Client: Which surface does this nanobody cover? The target is an RNA-binding S4 domain-containing protein from Candidatus Kaiserbacteria, possibly just one domain of it.

Target: MEFPLRINKYLAETGISTRRGADVLIAKGIVFVNGKKATIGQMVAKTDNVEVRTSKQAAPTEYTYIAYHKPAGELTFGGSEETERDLLMRLEKEYKVTGLTPVGRLEKANAGLILLTNDGRVTRKLFAAEAEFDREYLVTVDKRMFGAVYAQLERGMKIEREKTKPAKVERIDSKTFRFTIQEGKKHQVKRMLAACGYQIMKLVRLRVATVSLGKMKPGQFRVLKGAELTEFLEALSIK

Starting nanobody: QVQLVESGGGLVQPGRSLRLSCAASGYTIRFGELAWYRQAPGKQRELVASIVPYDITKYADSVKGRFTISRDNGKNTVYLQMNSLKPEDTAVYYCNVDGDEYWGQGTQVTVSS

Predicted structure:
Amino acid sequence: MEFPLRINKYLAETGISTRRGADVLIAKGIVFVNGKKATIGQMVAKTDNVEVRTSKQAAPTEYTYIAYHKPAGELTFGGSEETERDLLMRLEKEYKVTGLTPVGRLEKANAGLILLTNDGRVTRKLFAAEAEFDREYLVTVDKRMFGAVYAQLERGMKIEREKTKPAKVERIDSKTFRFTIQEGKKHQVKRMLAACGYQIMKLVRLRVATVSLGKMKPGQFRVLKGAELTEFLEALSIK
Amino acid sequence: QVQLVESGGGLVQPGRSLRLSCAASGYTIRFGELAWYRQAPGKQRELVASIVPYDITKYADSVKGRFTISRDNGKNTVYLQMNSLKPEDTAVYYCNVDGDEYWGQGTQVTVSS
């Protein structure tokens, strides 16, 4: 590494971020050179002390809530690919917020709604009390469904020594239905269908509590605002 | 590629403590739900503890007050502090990334007098 060099190149070559991701960190004001905030395009000498200050942050003054349509075939913000971190950084810059994290997860093969927020109260409610909140899925299976199977899904069944709660089924066609449950156990929908002798071919999460995927295509997002946000926070008993 | 490597298991007497570690690579633990599961001989694998963003945790009833899950995002490592160990805690303990089917190799914990 030859000095002097641009600070974003320095951060990239030392493994802290990509060059574009470094510019985002610098714009956030958390990169320091010799104790002073760095600026975009700043040159760094070999003798400079470069640090990224990620110590405890105060609670954000403005909460943000984002609905995101996760594409099938992608990890939920945790893989080694830098594009996932770049998305979060880009959203934080655009909405001038920090601390966005996903709320809950979808398996890599599955698609649909993921909430992002910097409001830990939402994460706590949906994680700690997850069986109290609806999750609605669009389910496509490998073979024709019959009325007795739909009734069984609605009544519940025994999974790991516990009977699943009553659920709601809305039939779409012979292999596709909407399935609303209040279970948060790992692979719950897959396990229920397997107990009935069906393999899931496609799974899309359509709704969490009062927030719906809506018309968002995979990879799209929207910020929760107005009545949608108010209804969501009221459903979680957050003022 | 996601890899999870558990360590810290062993043989201990009842009432003693152990600390398990799970080092992650290819996965950023800051954003995920990480969990410890255990499987005793002849039994199904069961959730012991999990942790999500904001360090919000859940525990199985059998370990509440004795076990503590934590993480160090800087080291990309999840921990399970196991205090007041009982013979019924004897199992292979596994680290897991929720929803993605990534599991560690497991580490044996044996509590025996």
């Amino acid at each position: 590494m030859e000095f002097p060099l641009r600070i974003n190149k320095y951060l990239a070559e030392t493994g802290i971020s990509t060059r574009r991701g470094a510019d985002v960190l610098i714009a956030k004001g958390i990169v320091f050179v010799n104790g002073k905030k760095a600026t975009i395009g700043q040159m760094v000498a070999k003798t400079d002390n470069v640090e990224v200050r990620t110590s405890k942050q105060a609670a954000p003054t403005e909460y943000t809530y984002i609905a995101y349509h996760k594409p099938a075939g992608e990890l939920t913000f945790g893989g080694s690919e830098e594009t996932e971190r770049d998305l979060l950084m880009r959203l934080e810059k655009e909405y001038k917020v920090t601390g966005l994290t996903p709320v809950g997860r979808l398996e890599k093969a599955n698609a649909g709604l993921i909430l992002l927020t910097n409001d830990g109260r939402v994460t706590r409610k949906l994680f700690a009390a997850e069986a109290e909140f609806d999750r609605e899925y669009l389910v496509t299976v490998d073979k024709r469904m019959f009325g007795a199977v739909y009734a069984q899904l609605e009544r519940g069944m025994k999974i790991e020594r516990e009977k699943t709660k009553p659920a709601k089924v809305e039939r779409i066609d012979s292999k596709t239905f909407r399935f609303t449950i209040q279970e948060g156990k790992k692979h719950q929908v897959k396990r229920m269908l397997a107990a009935c002798g069906y393999q899931i071919m496609k799974l899309v999460r359509l709704r969490v509590a009062t927030v719906s995927l809506g018309k968002m295509k995979p990879g799209q997002f929207r910020v929760l605002k107005g009545a949608e946000l108010t209804e969501f926070l009221e459903a979680l008993s957050i003022k | 590629q996601v890899q999870l490597v558990e360590s810290g298991g062993g043989l201990v007497q009842p009432g003693r403590s152990l600390r398990l570690s799970c080092a992650a690579s290819g996965y950023t633990i800051r954003f995920g739900e990480l969990a410890w599961y255990r499987q005793a001989p002849g039994k199904q694998r069961e959730l012991v503890a999990s942790i999500v963003p904001y360090d919000i945790t859940k525990y199985a009833d059998s370990v509440k007050g004795r076990f503590t899950i934590s993480r160090d995002n800087g080291k990309n490592t999840v921990y399970l502090q196991m205090n007041s160990l009982k013979p019924e805690d004897t199992a292979v303990y596994y680290c897991n990334v929720d929803g993605d089917e990534y599991w560690g190799q497991g580490t044996q914990v044996t509590v025996s007098s």

Consultant: Mostly loops and a helix. CDR1 lies near target Gly78 and Leu88, CDR2 follows the helix from Gly120 to Glu130, and CDR3 meets Arg105, Lys186 and His187. Numbering is sequential along each chain. Every structure and outcome here is computed, not measured.

Client: What about leucine in place of binder Phe31 and phenylalanine in place of Tyr54?

Consultant: Phe31 rests on target Phe77, Leu88, Thr101 and Pro102; Tyr54 lies against Asn118, Gly120 and Thr123 and hydrogen-bonds to nearby backbone. The variant comes out ahead in the prediction and becomes the baseline. Leu31 keeps the same partners, while Phe54 loses the hydrogen bonds but adds target Asp119. The ring may matter more than its hydroxyl, though either mutation could be responsible.

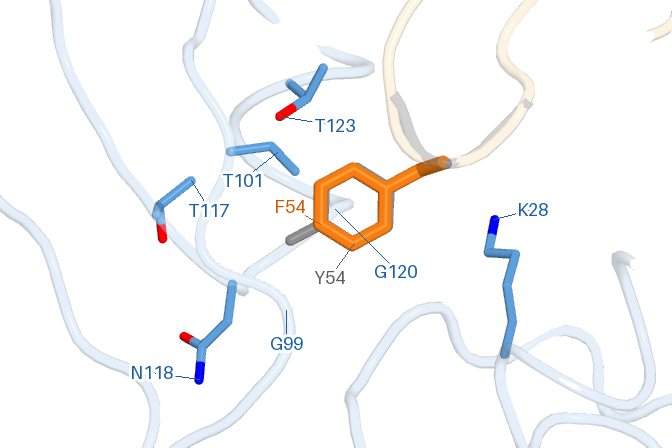
Phenylalanine in place of Tyr54 near target Asn118, Gly120 and Thr123, with old side chains gray, new ones orange and target residues blue. Dashes in these pictures mark polar contacts in a single prediction; the description keeps to bonds found in a majority of the models.

Client: And leucine in place of Tyr27, with threonine in place of Gly99?

Consultant: Tyr27 leans on target Gly78; Gly99 grazes Arg105, Lys186 and His187. Computed binding goes down. Thr99 meets target Lys186, but Leu27 only skims the Gly78 loop, the nanobody shifts, and its Thr28 loses a backbone hydrogen bond to Gly78. That loop may prefer a flat ring.

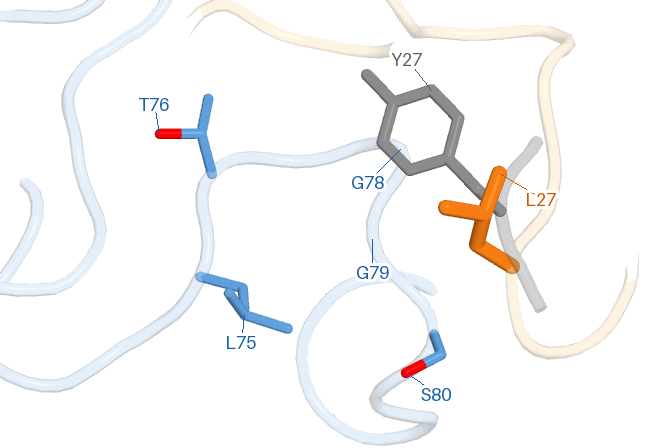
Leucine in place of Tyr27 beside target Gly78 to Ser80.

Client: Serine in place of Asp55, aspartate in place of Gly99 and valine in place of Tyr102?

Consultant: Asp55 has no stable partner, Gly99 is still lightly engaged, and Tyr102 touches target Leu75. Predicted affinity is lower. Asp99 forms a salt bridge with target Lys186 but sits near Glu107, Val102 loses Leu75, and binder Lys58 loses its bridge to Glu130. Repulsion and lost contacts may outweigh the new pairing.

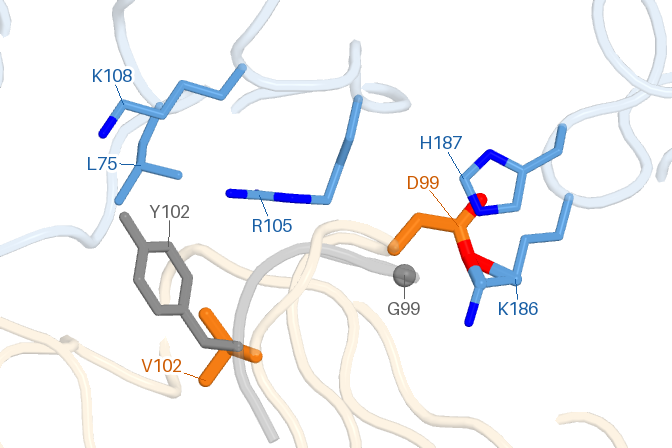
Aspartate in place of Gly99 and valine in place of Tyr102, near target Leu75 and Lys186.

Client: Tryptophan in place of Tyr27, again with serine in place of Asp55?

Consultant: Tyr27 contacts target Gly78, and Asp55 nothing consistently. This one is predicted to bind more weakly. Trp27 spreads over target Leu75, Gly78 and Gly79, but binder Asp98 loses its backbone hydrogen bond to Arg105. The larger ring may disturb CDR3, though Ser55 could contribute.

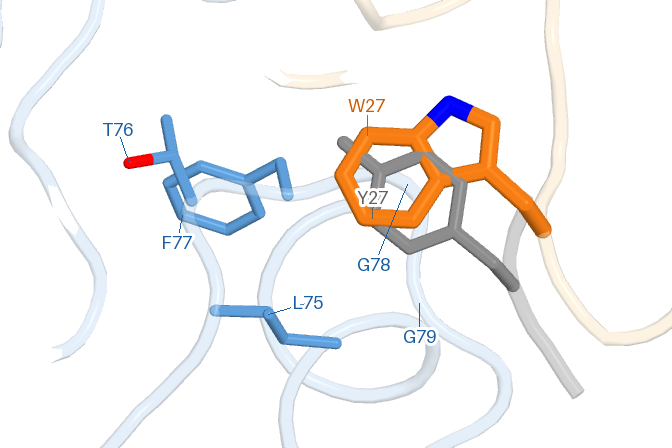
Tryptophan in place of Tyr27 beside target Leu75, Gly78 and Gly79.

Client: How about tyrosine in place of Val52 and glutamate in place of Asp55?

Consultant: Val52 sits against target Phe127, while Asp55 is free. The variant falls far behind in the prediction. Tyr52 still touches Phe127 and Glu55 reaches target Thr54, but binder Ile56 loses Phe127. The bulky tyrosine plausibly crowds it out.

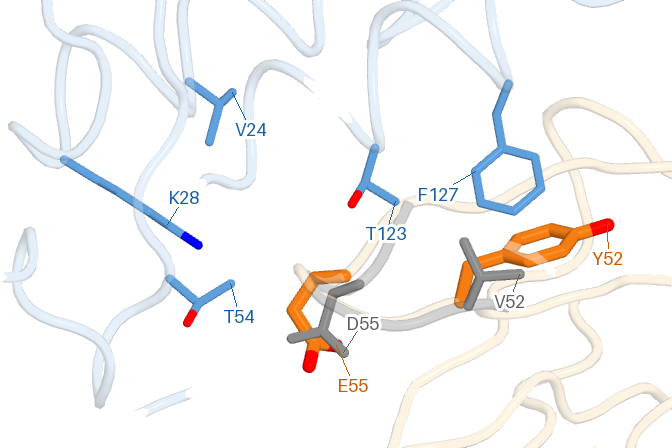
Tyrosine in place of Val52 and glutamate in place of Asp55, near target Phe127 and Thr54.

Client: Aspartate in place of Ile56 and valine in place of Thr57?

Consultant: Ile56 nestles among target Thr123, Arg124 and Phe127, which Thr57 just brushes. Computed binding drops sharply. The complex cannot be modelled reliably, so new contacts are unknown. Burying a charge on this largely nonpolar patch would probably be costly.

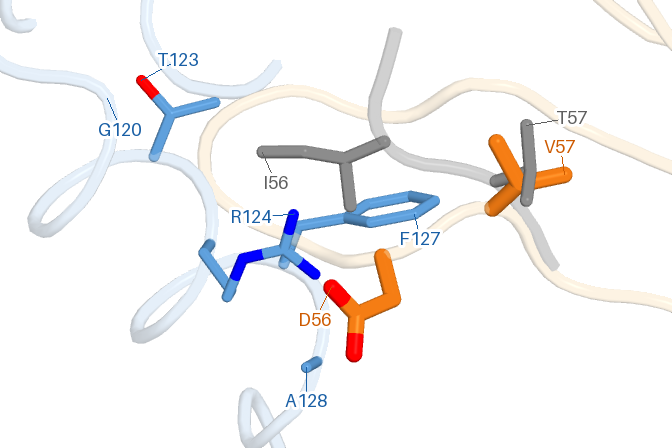
Aspartate in place of Ile56 and valine in place of Thr57, overlaid on the earlier complex near target Thr123, Arg124 and Phe127.

Client: In CDR3, glutamate in place of Asp98, alanine in place of Gly99 and aspartate in place of Glu101?

Consultant: Asp98's backbone bonds to target Arg105, Gly99 makes glancing contacts, and Glu101 lies near the like-charged Glu107. Predicted affinity is higher, making this the baseline. Glu98 forms a salt bridge and backbone bond with target Lys186, Ala99 rests on Arg105, and the shorter Asp101 avoids Glu107. Binder Asn96 hydrogen-bonds to Lys186, and Asp100 to Lys108 and Lys186. Better charge placement and loop fit may both help.

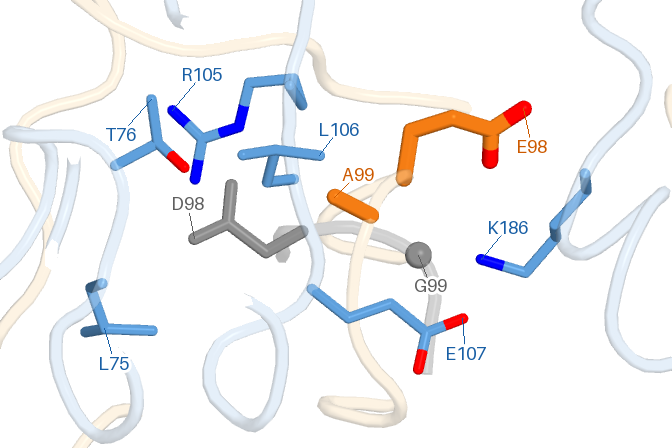
Glutamate in place of Asp98 and alanine in place of Gly99, near target Arg105 and Lys186.

Client: Glutamine in place of Gly26 and alanine in place of Phe54?

Consultant: Gly26 skims target Gly78 to Ser80; Phe54 covers Asn118 to Gly120, plus Thr123. The pair comes out behind in the prediction. Gln26 hydrogen-bonds to Ser80, but Ala54 scarcely reaches Gly120, and the binder loses its backbone bonds to Lys186 and its bridge to Glu130. Removing the ring likely loosens the fit.

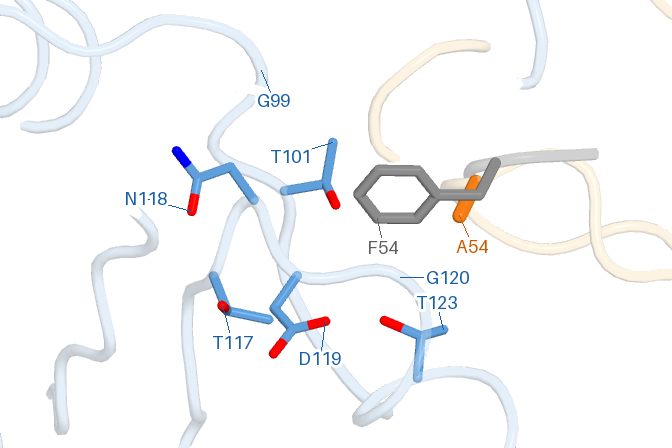
Alanine in place of Phe54 near target Asn118, Gly120 and Thr123.

Client: Glutamine in place of Thr28 and leucine in place of Asn96?

Consultant: Thr28 bonds backbone to backbone with target Gly78, and Asn96 hydrogen-bonds to Lys186. Computed binding is essentially unchanged, so the baseline stays. Gln28 keeps the bond, which needs no particular side chain. Leu96 cannot hydrogen-bond through its side chain, suggesting that link is dispensable or offset elsewhere.

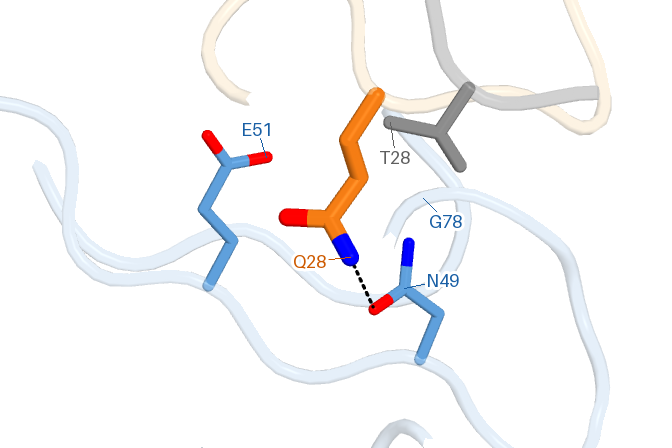
Glutamine in place of Thr28 near target Gly78.

Client: Arginine in place of Ser50 and tryptophan in place of Glu98?

Consultant: Ser50 hardly reaches target Phe127, while Glu98 pairs with Lys186. The variant is predicted to bind more tightly and takes over as baseline. Arg50 lies against target Phe127 and forms a salt bridge with Glu130. Trp98 trades the charge pairing for packing on Lys186, and binder Leu31 and Ala99 gain backbone bonds to Arg105 and His187, respectively. Longer reach may help at both positions; neither is isolated.

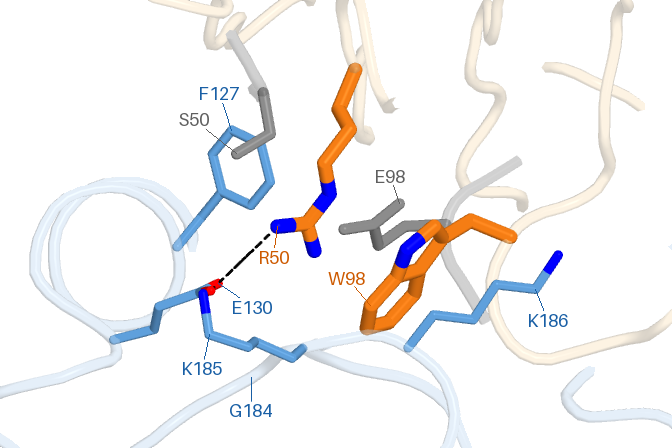
Arginine in place of Ser50 and tryptophan in place of Glu98, near target Phe127, Glu130 and Lys186.

Client: Tyrosine in place of Gly26, histidine in place of Phe54 and glutamine in place of Trp98?

Consultant: Gly26 borders target Ser80, Phe54 covers the helix's start, and Trp98 lies on Lys186. Computed binding goes down. Tyr26 and Gln98 make backbone bonds to target Ser80 and Lys186, but His54 retains only Gly120 and Thr123, and binder Ala99 loses its bond to His187. Smaller, more polar replacements at 54 and 98 probably pack less well.

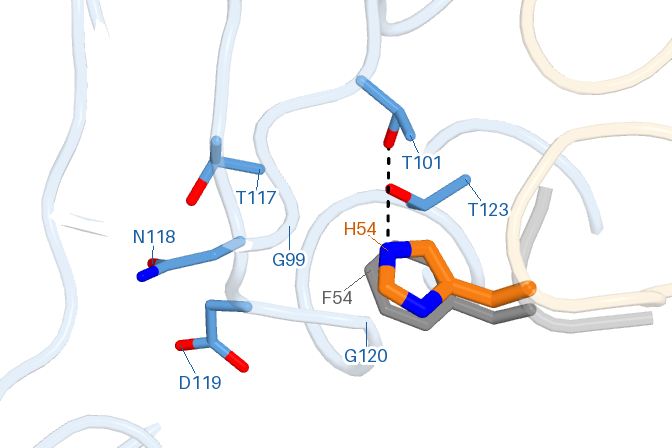
Histidine in place of Phe54 near target Asn118, Gly120 and Thr123.

Client: Serine in place of Ile56 and methionine in place of Lys58?

Consultant: Ile56 fills its patch on the helix; Lys58 touches target Phe127 and Ala128, bonds to Phe127's backbone and pairs with Glu130. Predicted affinity is lower. Ser56 loses Thr123, and Met58 keeps only the packing against Phe127. Both nonpolar bulk and positive charge may be missed.

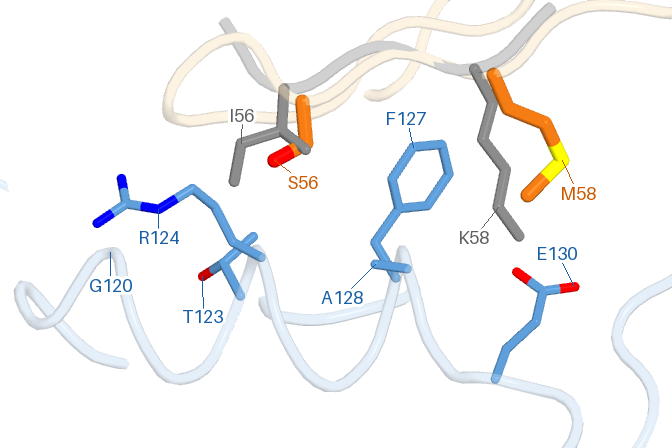
Serine in place of Ile56 and methionine in place of Lys58, near target Thr123, Phe127 and Glu130.

Client: Glutamine in place of both Arg30 and Ile56, with histidine in place of Trp98?

Consultant: Arg30 brushes target Leu100 and Thr101, Ile56 sits on the helix, and Trp98 on Lys186. The variant is predicted to bind far more weakly. The nanobody moves, and none of the new residues holds a lasting contact. A polar residue at 56 is again a suspect, though not the only one.

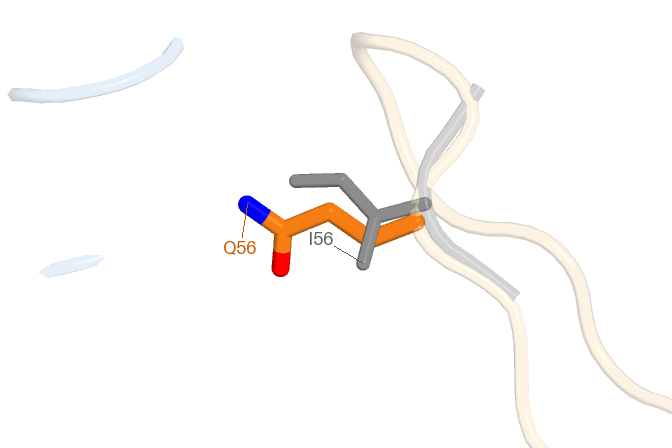
Glutamine in place of Ile56, with the old binder overlaid on the new and no target residue close enough to draw.

Client: Glutamine in place of Glu33, serine in place of Asp100 and tryptophan in place of Tyr102?

Consultant: Glu33 grazes target Arg105 and Phe127, Asp100 hydrogen-bonds to Lys108 and Lys186, and Tyr102 skims Leu75 and Lys108. Computed binding falls steeply. Trp102 settles on Leu75, but Ser100 loses the Lys108 bond, and binder Tyr27 and Leu31 lose theirs to Arg105. Removing acids near these basic residues may unsettle both loops.

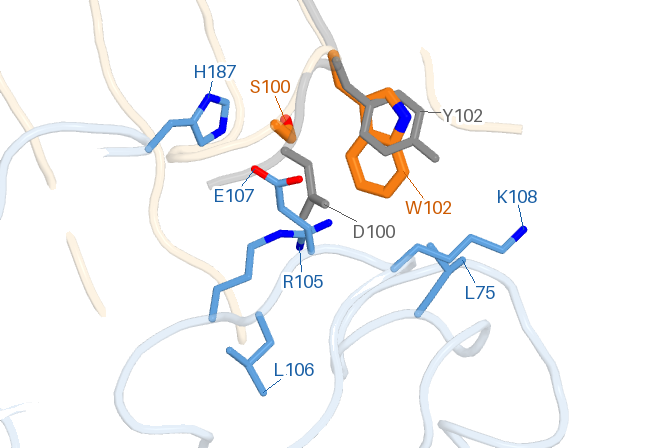
Serine in place of Asp100 and tryptophan in place of Tyr102, near target Leu75, Arg105 and Lys108.

Client: Tryptophan in place of Val52, phenylalanine in place of Pro53 and leucine in place of Phe54?

Consultant: These touch target Phe127, Thr101 and the helix's start, respectively. Predicted affinity is much lower. No dependable arrangement emerges, so contacts cannot explain it; added bulk and the loss of proline's rigidity could distort CDR2.

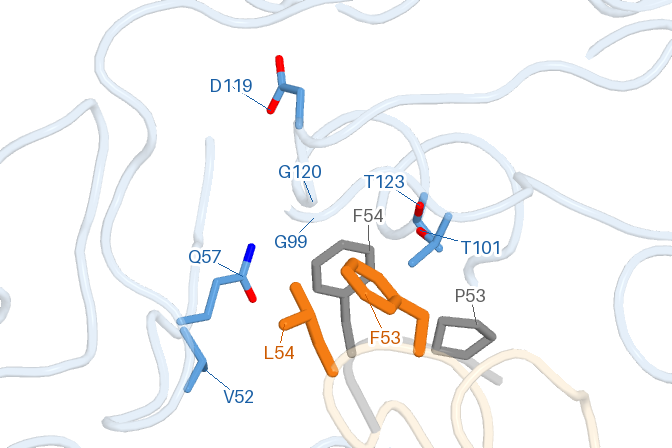
Phenylalanine in place of Pro53 and leucine in place of Phe54, near target Thr101, Gly120 and Thr123.

Client: Which design is best overall?

Consultant: The baseline carrying Leu31, Arg50, Phe54, Trp98, Ala99 and Asp101. Its interface is confidently modelled, and it comes out far ahead of the start in the prediction.

Final nanobody: QVQLVESGGGLVQPGRSLRLSCAASGYTIRLGELAWYRQAPGKQRELVARIVPFDITKYADSVKGRFTISRDNGKNTVYLQMNSLKPEDTAVYYCNVWADDYWGQGTQVTVSS

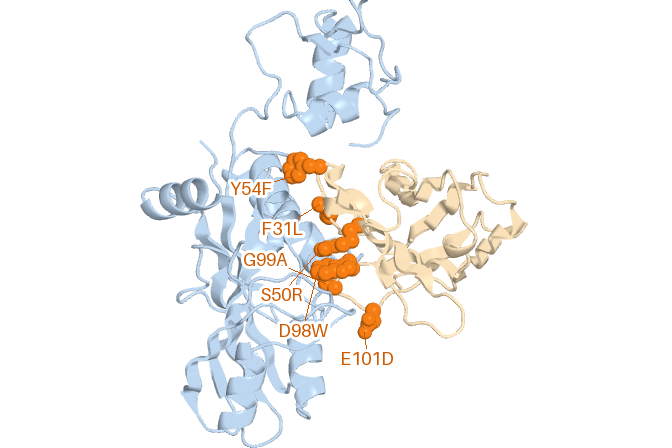
The whole final complex, target pale blue and binder pale orange, with side chains that differ from the start as orange spheres.

Client: So what does this target want from a binder?

Consultant: Along its helix, the predictions favor nonpolar binder residues: Phe54 over Gly120, Ile56 among Thr123, Arg124 and Phe127, and compact Val52 and Pro53 alongside. Positive Arg50 and Lys58 suit target Glu130. In CDR1, Tyr27 and Thr28's backbone hold target Gly78, while Leu31 meets Leu88 and Pro102. In CDR3, the favored set is Trp98 against target Lys186, a small Ala99 against Arg105 and Asp100 bonding to Lys108's backbone.

The predictions argue against polar residues at binder position 56, large rings at 52, replacing Phe54 with something smaller, and acids close to target Glu107. Because the mutations come in groups, each preference remains an inference.